# Mutating a nanobody against a Pseudomonas DUF1987 protein

The target is a DUF1987 domain-containing protein from an unclassified Pseudomonas: MDNVYIEATATSPEIDFRFDQNLLSMKGESYPENAAAFYSPIVEQLRTYLAGKEGATITANIALAYFNSSSTKMLFSIFDALDQCAEDGNGIEVNWYYDEEDETIFEFGEELKADFTSIVFNDRPITT

The starting binder is a nanobody: QVQLQESGGGLVQAGGSLRLSCAASGSTSSIKETGWYRQAPGKEREFVAAISRRGNTYYADSVKGRFTISRDNAKNTVYLQMNSLKPEDTAVYYCAVIVSFRDGLDYWGQGTQVTVSS

Modelled complex:
């Protein structure tokens, strides 16, 4: 399975999925004009990578400073795939980075934590 | 629990201007973000602009420099000033607010038609 790297733009985050190292990263801001067009291939590649794994340990580092409504739907799809993988017998650890002054990002993390209970969800506040 | 009323759409010639309004009522203190999306016939809905609770603004590349989003908190109203309109801007424009992120749930207005004639 080839790694996935997508360079950040002003409206879309950097995607750095190092499947050979079980290390997933998303960083930046997310308000692409067409969120489905940006995220759907990424979600498909992620689901293919996760399929059939047992006893793996995977780390996801998520540092999104902003995301619009349509990106939120796609983030739920990503977390659903990770949570299913955890239910299938893997250790999934998510590091959720947020500006401690931005309660909106923290609140979204709390909603993800409530919906996706099989992953290990770490709050990582950042001061800037 | 949040109701949205869009207004300000219409027919305009290319190069013209329109201002859209999105008035929110109900549980407006729970709104985390207000945004504008548009959908042209036969196309998927596209992001246009958003304003966060803290007042930061975000624009799609196709509208940056021509459109301006702003907010009047006293009126619970968000505006989209659209200048230098092009035929490609023709679409139904939707106001949307984020109240809860679960299932990507947000509240949407009914839409207002913008038609830009050449």

Numbering runs sequentially along each chain, without an antibody scheme. The target site combines a helical surface, where Phe76 and Phe108 lie among acidic residues, with loops bearing Tyr31 and Tyr66. Initially the binder sets CDR3 against the helices, while CDR1, CDR2 and the framework reach the loop tyrosines. All structures and binding outcomes here come from computation, not measurement.

1. The first variant changes binder tyrosine 58 to leucine and arginine 102 to valine. Tyr58, in CDR2, rests against target Tyr31 and Tyr66; Arg102, in CDR3, contacts target Phe76 and Glu111 and forms a salt bridge with Asp115. The pair appears to impair predicted binding severely. No reliable pose emerges, and losing either the ring or the charge could be responsible.

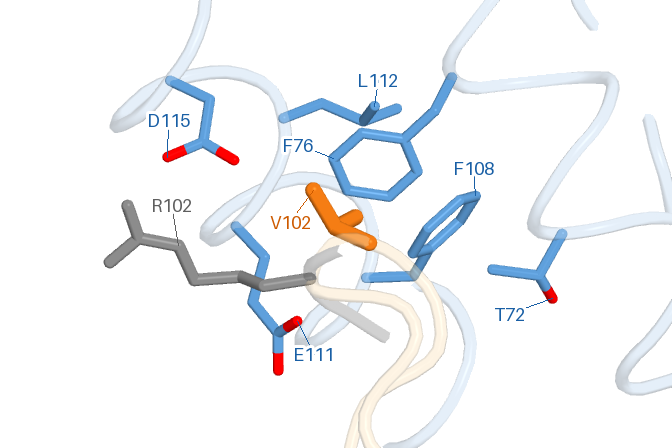
Arginine 102 to valine, overlaid on the earlier pose, with the old side chain gray, the new one orange, and target residues including Phe76, Glu111 and Asp115 blue. Each close-up shows one of several predicted models, with close polar atoms joined by dashes; the description keeps to bonds found in a majority of the models.

2. Phenylalanine 101 to leucine alters a CDR3 residue lying against target Thr72, Thr104, Phe108 and Glu111. Predicted binding goes up, and this variant becomes the current lead. Leu101 trades target Thr104 for Phe76 and Leu112 and keeps the backbone hydrogen bond to Glu111, suggesting a better fit among the hydrophobic side chains in this pose.

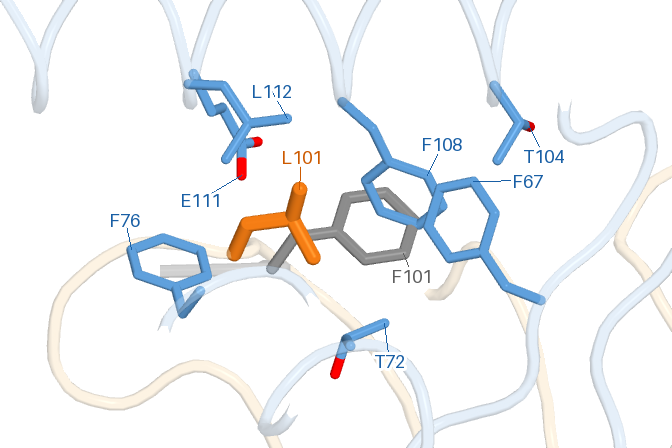
Phenylalanine 101 to leucine, among target Thr72, Phe76, Phe108 and Leu112.

3. Tyrosine 58 to histidine replaces the binder ring that meets target Tyr31 and Tyr66. With this mutation, the binder is predicted to hold the target far less firmly than the current lead does. Its placement becomes uncertain; a smaller, more polar ring probably makes a poor partner for those tyrosines.

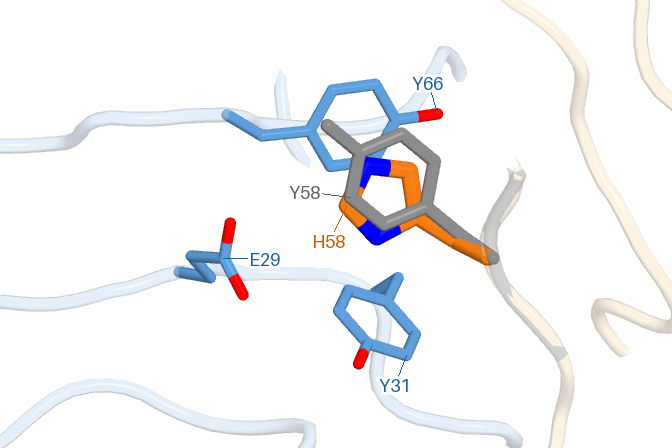
Tyrosine 58 to histidine, overlaid on the earlier pose beside target Glu29, Tyr31 and Tyr66.

4. Binder glutamate 33 to histidine comes with leucine 101 to tryptophan. Glu33, in CDR1, touches and hydrogen-bonds to target Tyr66, while Leu101 occupies the patch around target Phe76 and Phe108. Owing to these mutations, the modelled complex weakens greatly. There is no dependable pose to inspect. Disturbing the bond to Tyr66 is a plausible cause, but the two effects cannot be separated.

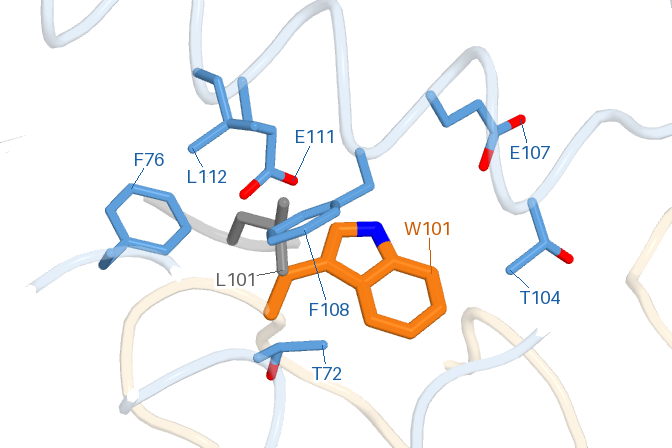
Leucine 101 to tryptophan, with target Thr72, Phe76, Phe108 and Glu111.

5. This variant combines lysine 32 to tyrosine, alanine 50 to valine and isoleucine 98 to tyrosine, one in each CDR. Lys32 lies along target Thr104, Glu107 and Phe108, Ala50 grazes target Tyr66, and Ile98 meets target Ser69 and Phe108. The mutations leave the predicted hold much looser. No convincing arrangement is found; since all three add bulk, crowding is possible.

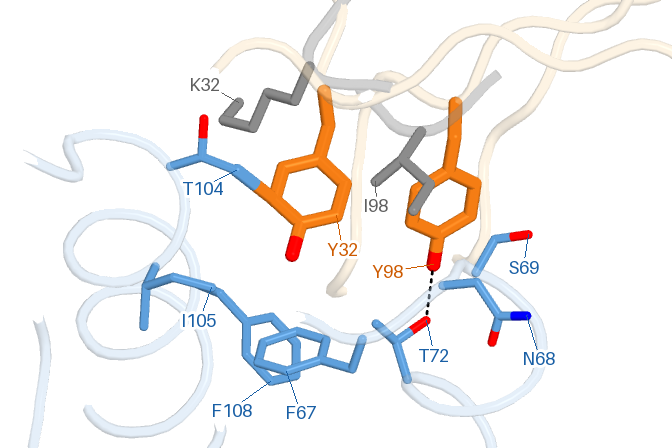
Lysine 32 to tyrosine and isoleucine 98 to tyrosine, with target Ser69, Thr104 and Phe108.

6. Next come arginine 53 to tryptophan and arginine 54 to tryptophan in CDR2, with arginine 102 to lysine. Each arginine makes salt bridges to the target: Arg53 with Glu103 and Glu107, Arg54 with Asp102, and Arg102 with Asp115. Together the mutations appear to impair computed binding greatly. The binder shifts, bringing Trp54 against target Glu103, Thr104 and Glu107, while Trp53 finds no stable partner and Lys102 keeps the bridge. The lost CDR2 charge pairs, the bulky rings or the lysine could each contribute.

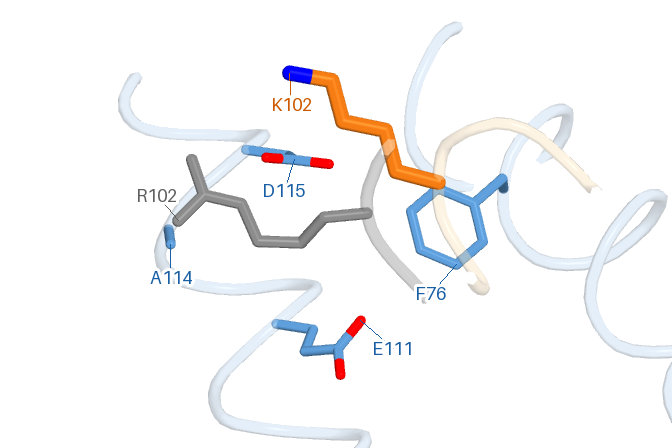
Arginine 102 to lysine, near target Phe76, Glu111 and Asp115.

7. Binder glutamate 33 to tyrosine and arginine 102 to tyrosine replace the partners of target Tyr66 and Asp115, respectively. Predicted binding is far down against the current lead. The binder cannot be placed reliably, perhaps because neither ring reproduces the polar interaction it replaces.

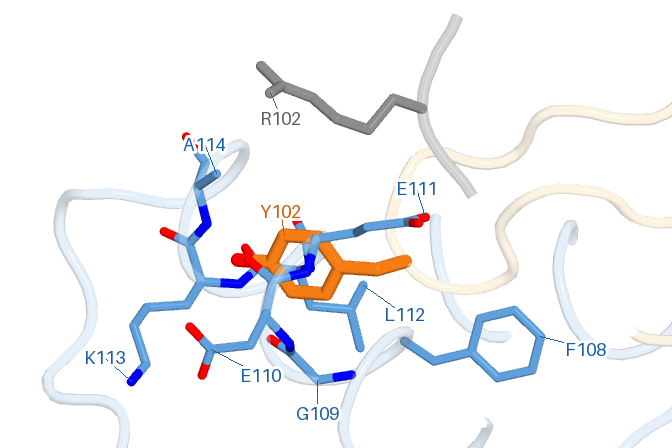
Arginine 102 to tyrosine, overlaid on the earlier pose near target Phe108, Glu111 and Leu112.

8. Tyrosine 58 to phenylalanine and serine 100 to leucine each remove a binder hydroxyl. Tyr58 sits against target Tyr31 and Tyr66, and Ser100, in CDR3, hydrogen-bonds to target Glu111. With both mutations, the modelled binder holds less firmly. Phe58 preserves the aromatic contacts, but Leu100 makes no lasting contact, and binder Lys32 and Arg53 let go of target Glu107. Lost polar interactions may explain the decline, though neither mutation is isolated.

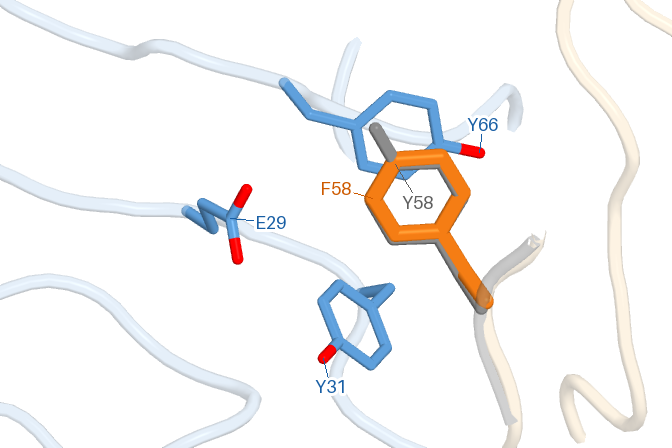
Tyrosine 58 to phenylalanine, beside target Glu29, Tyr31 and Tyr66.

9. This variant carries arginine 53 to serine, arginine 54 to tyrosine and leucine 101 to tryptophan. The arginines pair with target Asp102, Glu103 and Glu107, and the leucine sits on the hydrophobic helical patch. The computed complex strengthens greatly, and all three mutations enter the current lead. In a shifted pose, Tyr54 lies across target Glu103, Thr104 and Glu107, Trp101 meets target Thr72, Glu107, Phe108 and Glu111, and Ser53 has no regular partner. Binder Ser52 gains a hydrogen bond to target Thr104, and binder Phe47 reaches target Tyr66. Variant 6 gains similar contacts, so the shift alone cannot explain the improvement; this combination presumably fits the new pose better.

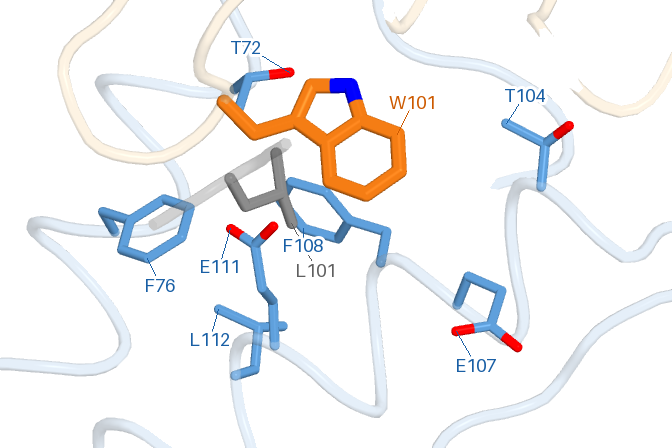
Leucine 101 to tryptophan, among target Thr72, Glu107, Phe108 and Glu111.

10. Arginine 102 to leucine changes a binder residue that now touches target Phe76 and bridges to Asp115. It leaves the predicted hold much looser than the current lead's. Leu102 still reaches Phe76 but loses Asp115, suggesting that hydrophobic contact cannot substitute for the charge pair.

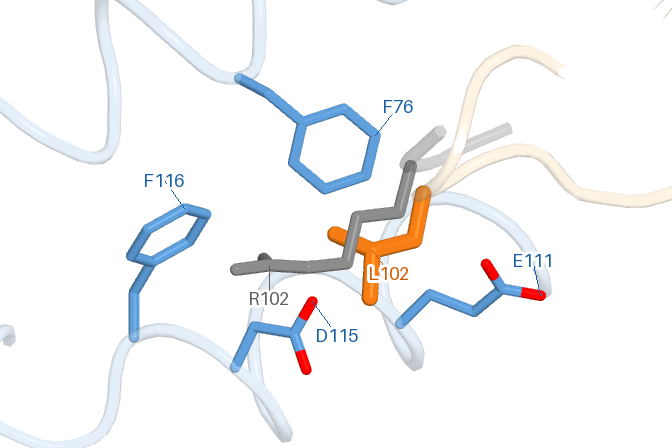
Arginine 102 to leucine, near target Phe76, Asp115 and Phe116.

11. Asparagine 56 to arginine and tyrosine 58 to glutamate in CDR2 accompany glycine 104 to serine in CDR3. Asn56 hydrogen-bonds to target Thr104 and the backbone of Glu103 and Thr104. Tyr58 now touches target Tyr66 and hydrogen-bonds to Asp102, while Gly104 brushes target Lys73. The combination appears to impair modelled binding severely. No trustworthy pose results; broken hydrogen bonds and a new carboxylate near target Asp102 are plausible causes.

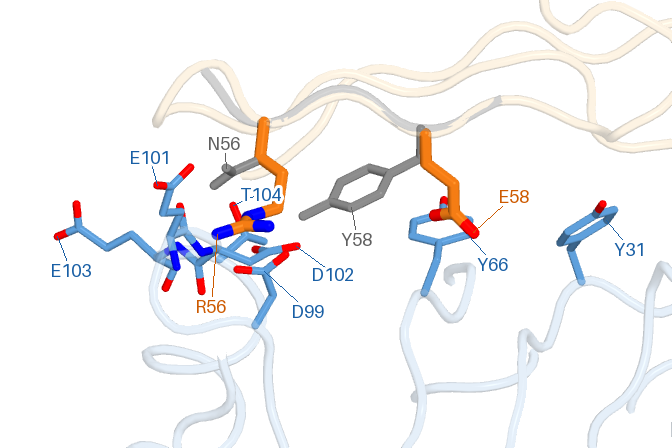
Asparagine 56 to arginine and tyrosine 58 to glutamate, overlaid on the earlier pose near target Tyr66, Asp102, Glu103 and Thr104.

12. Tyrosine 54 to lysine replaces the binder ring covering target Glu103, Thr104 and Glu107. Predicted binding drops sharply. The pose moves, Lys54 only skims target Glu101 and Asp102, and binder Ser52 loses its bond to target Thr104. Despite the acidic surroundings, the ring's packing seems more useful here than a positive charge.

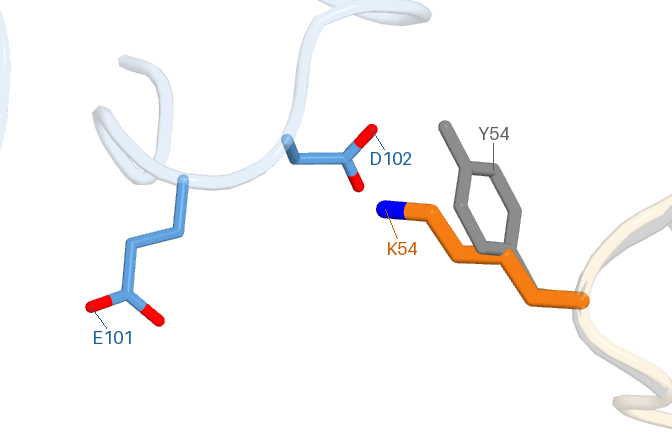
Tyrosine 54 to lysine, with the old binder overlaid on the new pose near target Glu101 and Asp102.

13. Threonine 28 to isoleucine comes with isoleucine 98 to aspartate. Thr28, in CDR1, has no consistent target contact, whereas Ile98 touches target Ser69. With these mutations, the binder is predicted to hold more firmly, and both join the current lead. Asp98 hydrogen-bonds to Ser69, and framework Tyr37 gains a hydrogen bond to target Asn68. Ile28 remains unengaged, making the aspartate the likelier contributor, although it is not tested alone.

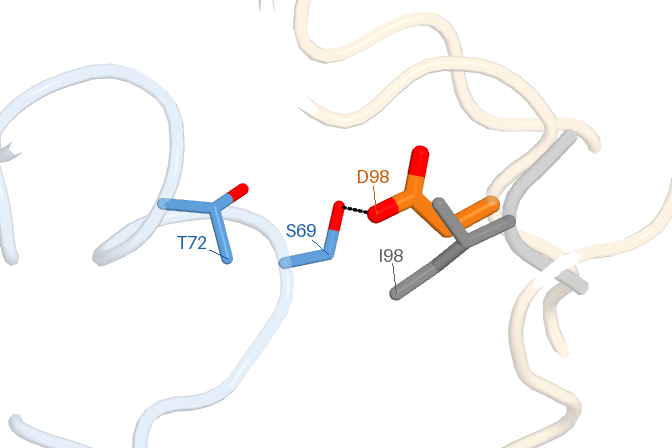
Isoleucine 98 to aspartate, beside target Ser69 and Thr72.

14. Binder glutamate 33 to aspartate and asparagine 56 to lysine alter the hydrogen-bond partners of target Tyr66 and of Glu103 and Thr104, respectively. Owing to the pair, the modelled complex weakens greatly. Asp33 loses steady contact, and Lys56 touches only target Asp102. Aspartate is probably too short, and lysine cannot mimic an amide's bonding; either loss could dominate.

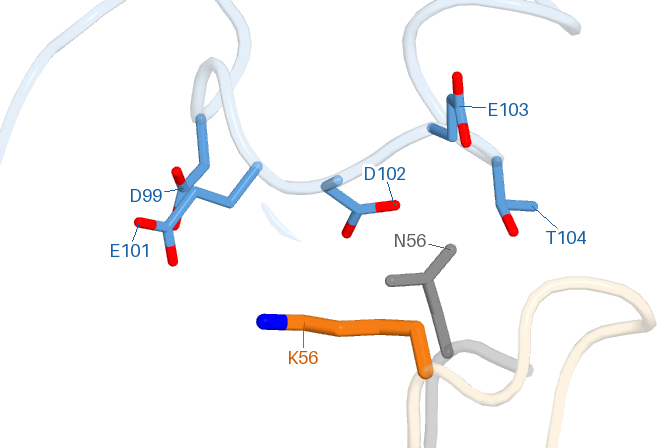
Asparagine 56 to lysine, near target Asp102, Glu103 and Thr104.

15. Binder glutamate 33 to threonine is paired with arginine 102 to aspartate. Glu33 bonds to target Tyr66, and Arg102 contacts target Phe76 and Asp115. The mutations leave the expected hold much looser than the current lead's. Thr33 scarcely reaches Tyr66, and the new aspartate, though still against Phe76, puts negative charge beside Asp115. Repulsion probably compounds the lost hydrogen bond.

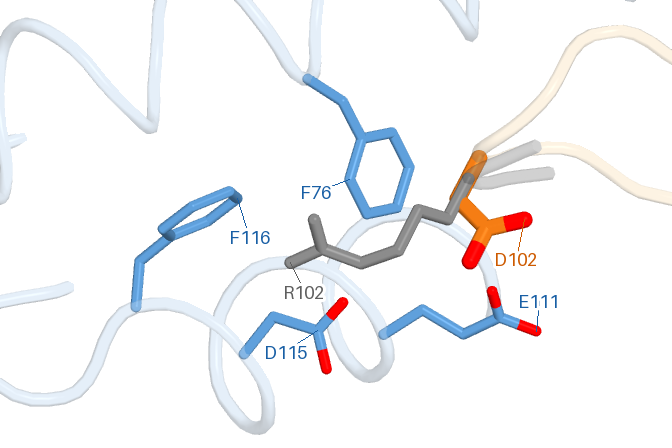
Arginine 102 to aspartate, near target Phe76, Glu111 and Asp115.

The best design overall is variant 13, which has a confidently modelled interface and is predicted to bind far better than the start. It carries Ile28, Ser53, Tyr54, Asp98 and Trp101: QVQLQESGGGLVQAGGSLRLSCAASGSISSIKETGWYRQAPGKEREFVAAISSYGNTYYADSVKGRFTISRDNAKNTVYLQMNSLKPEDTAVYYCAVDVSWRDGLDYWGQGTQVTVSS

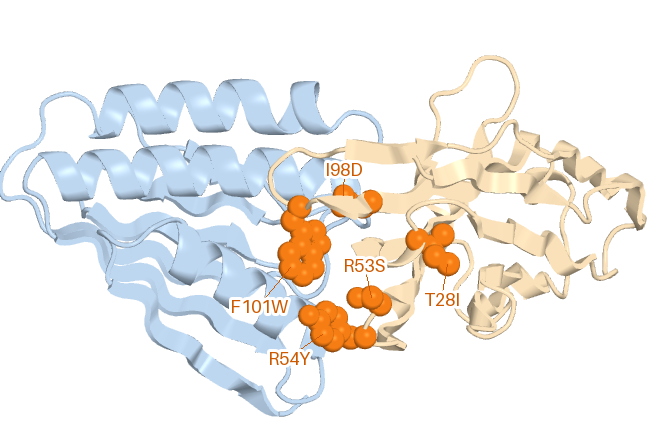
The whole final complex, with the target pale blue, the binder pale orange, and side chains that differ from the start as orange spheres.

Against this target, the predictions favor aromatic packing supported by well-placed polar groups. In CDR3, that means a hydrophobic residue at 101 against target Phe76 and Phe108: leucine in the initial pose, or tryptophan together with Ser53 and Tyr54. Arginine is preferred at binder 102, opposite target Asp115, and a hydrogen-bond acceptor at 98 probably suits target Ser69.

In CDR2, the favored arrangement sets Tyr54 over target Glu103, Thr104 and Glu107, with Ser52 and Asn56 supplying hydrogen bonds. Binder Tyr58, Phe47 and the full-length Glu33 side chain attend to target Tyr66. The predictions argue most directly against histidine at binder 58, lysine at 54 and leucine at 102. The combined mutations also discourage replacing binder Glu33 or Asn56, or placing an acid opposite target Asp115.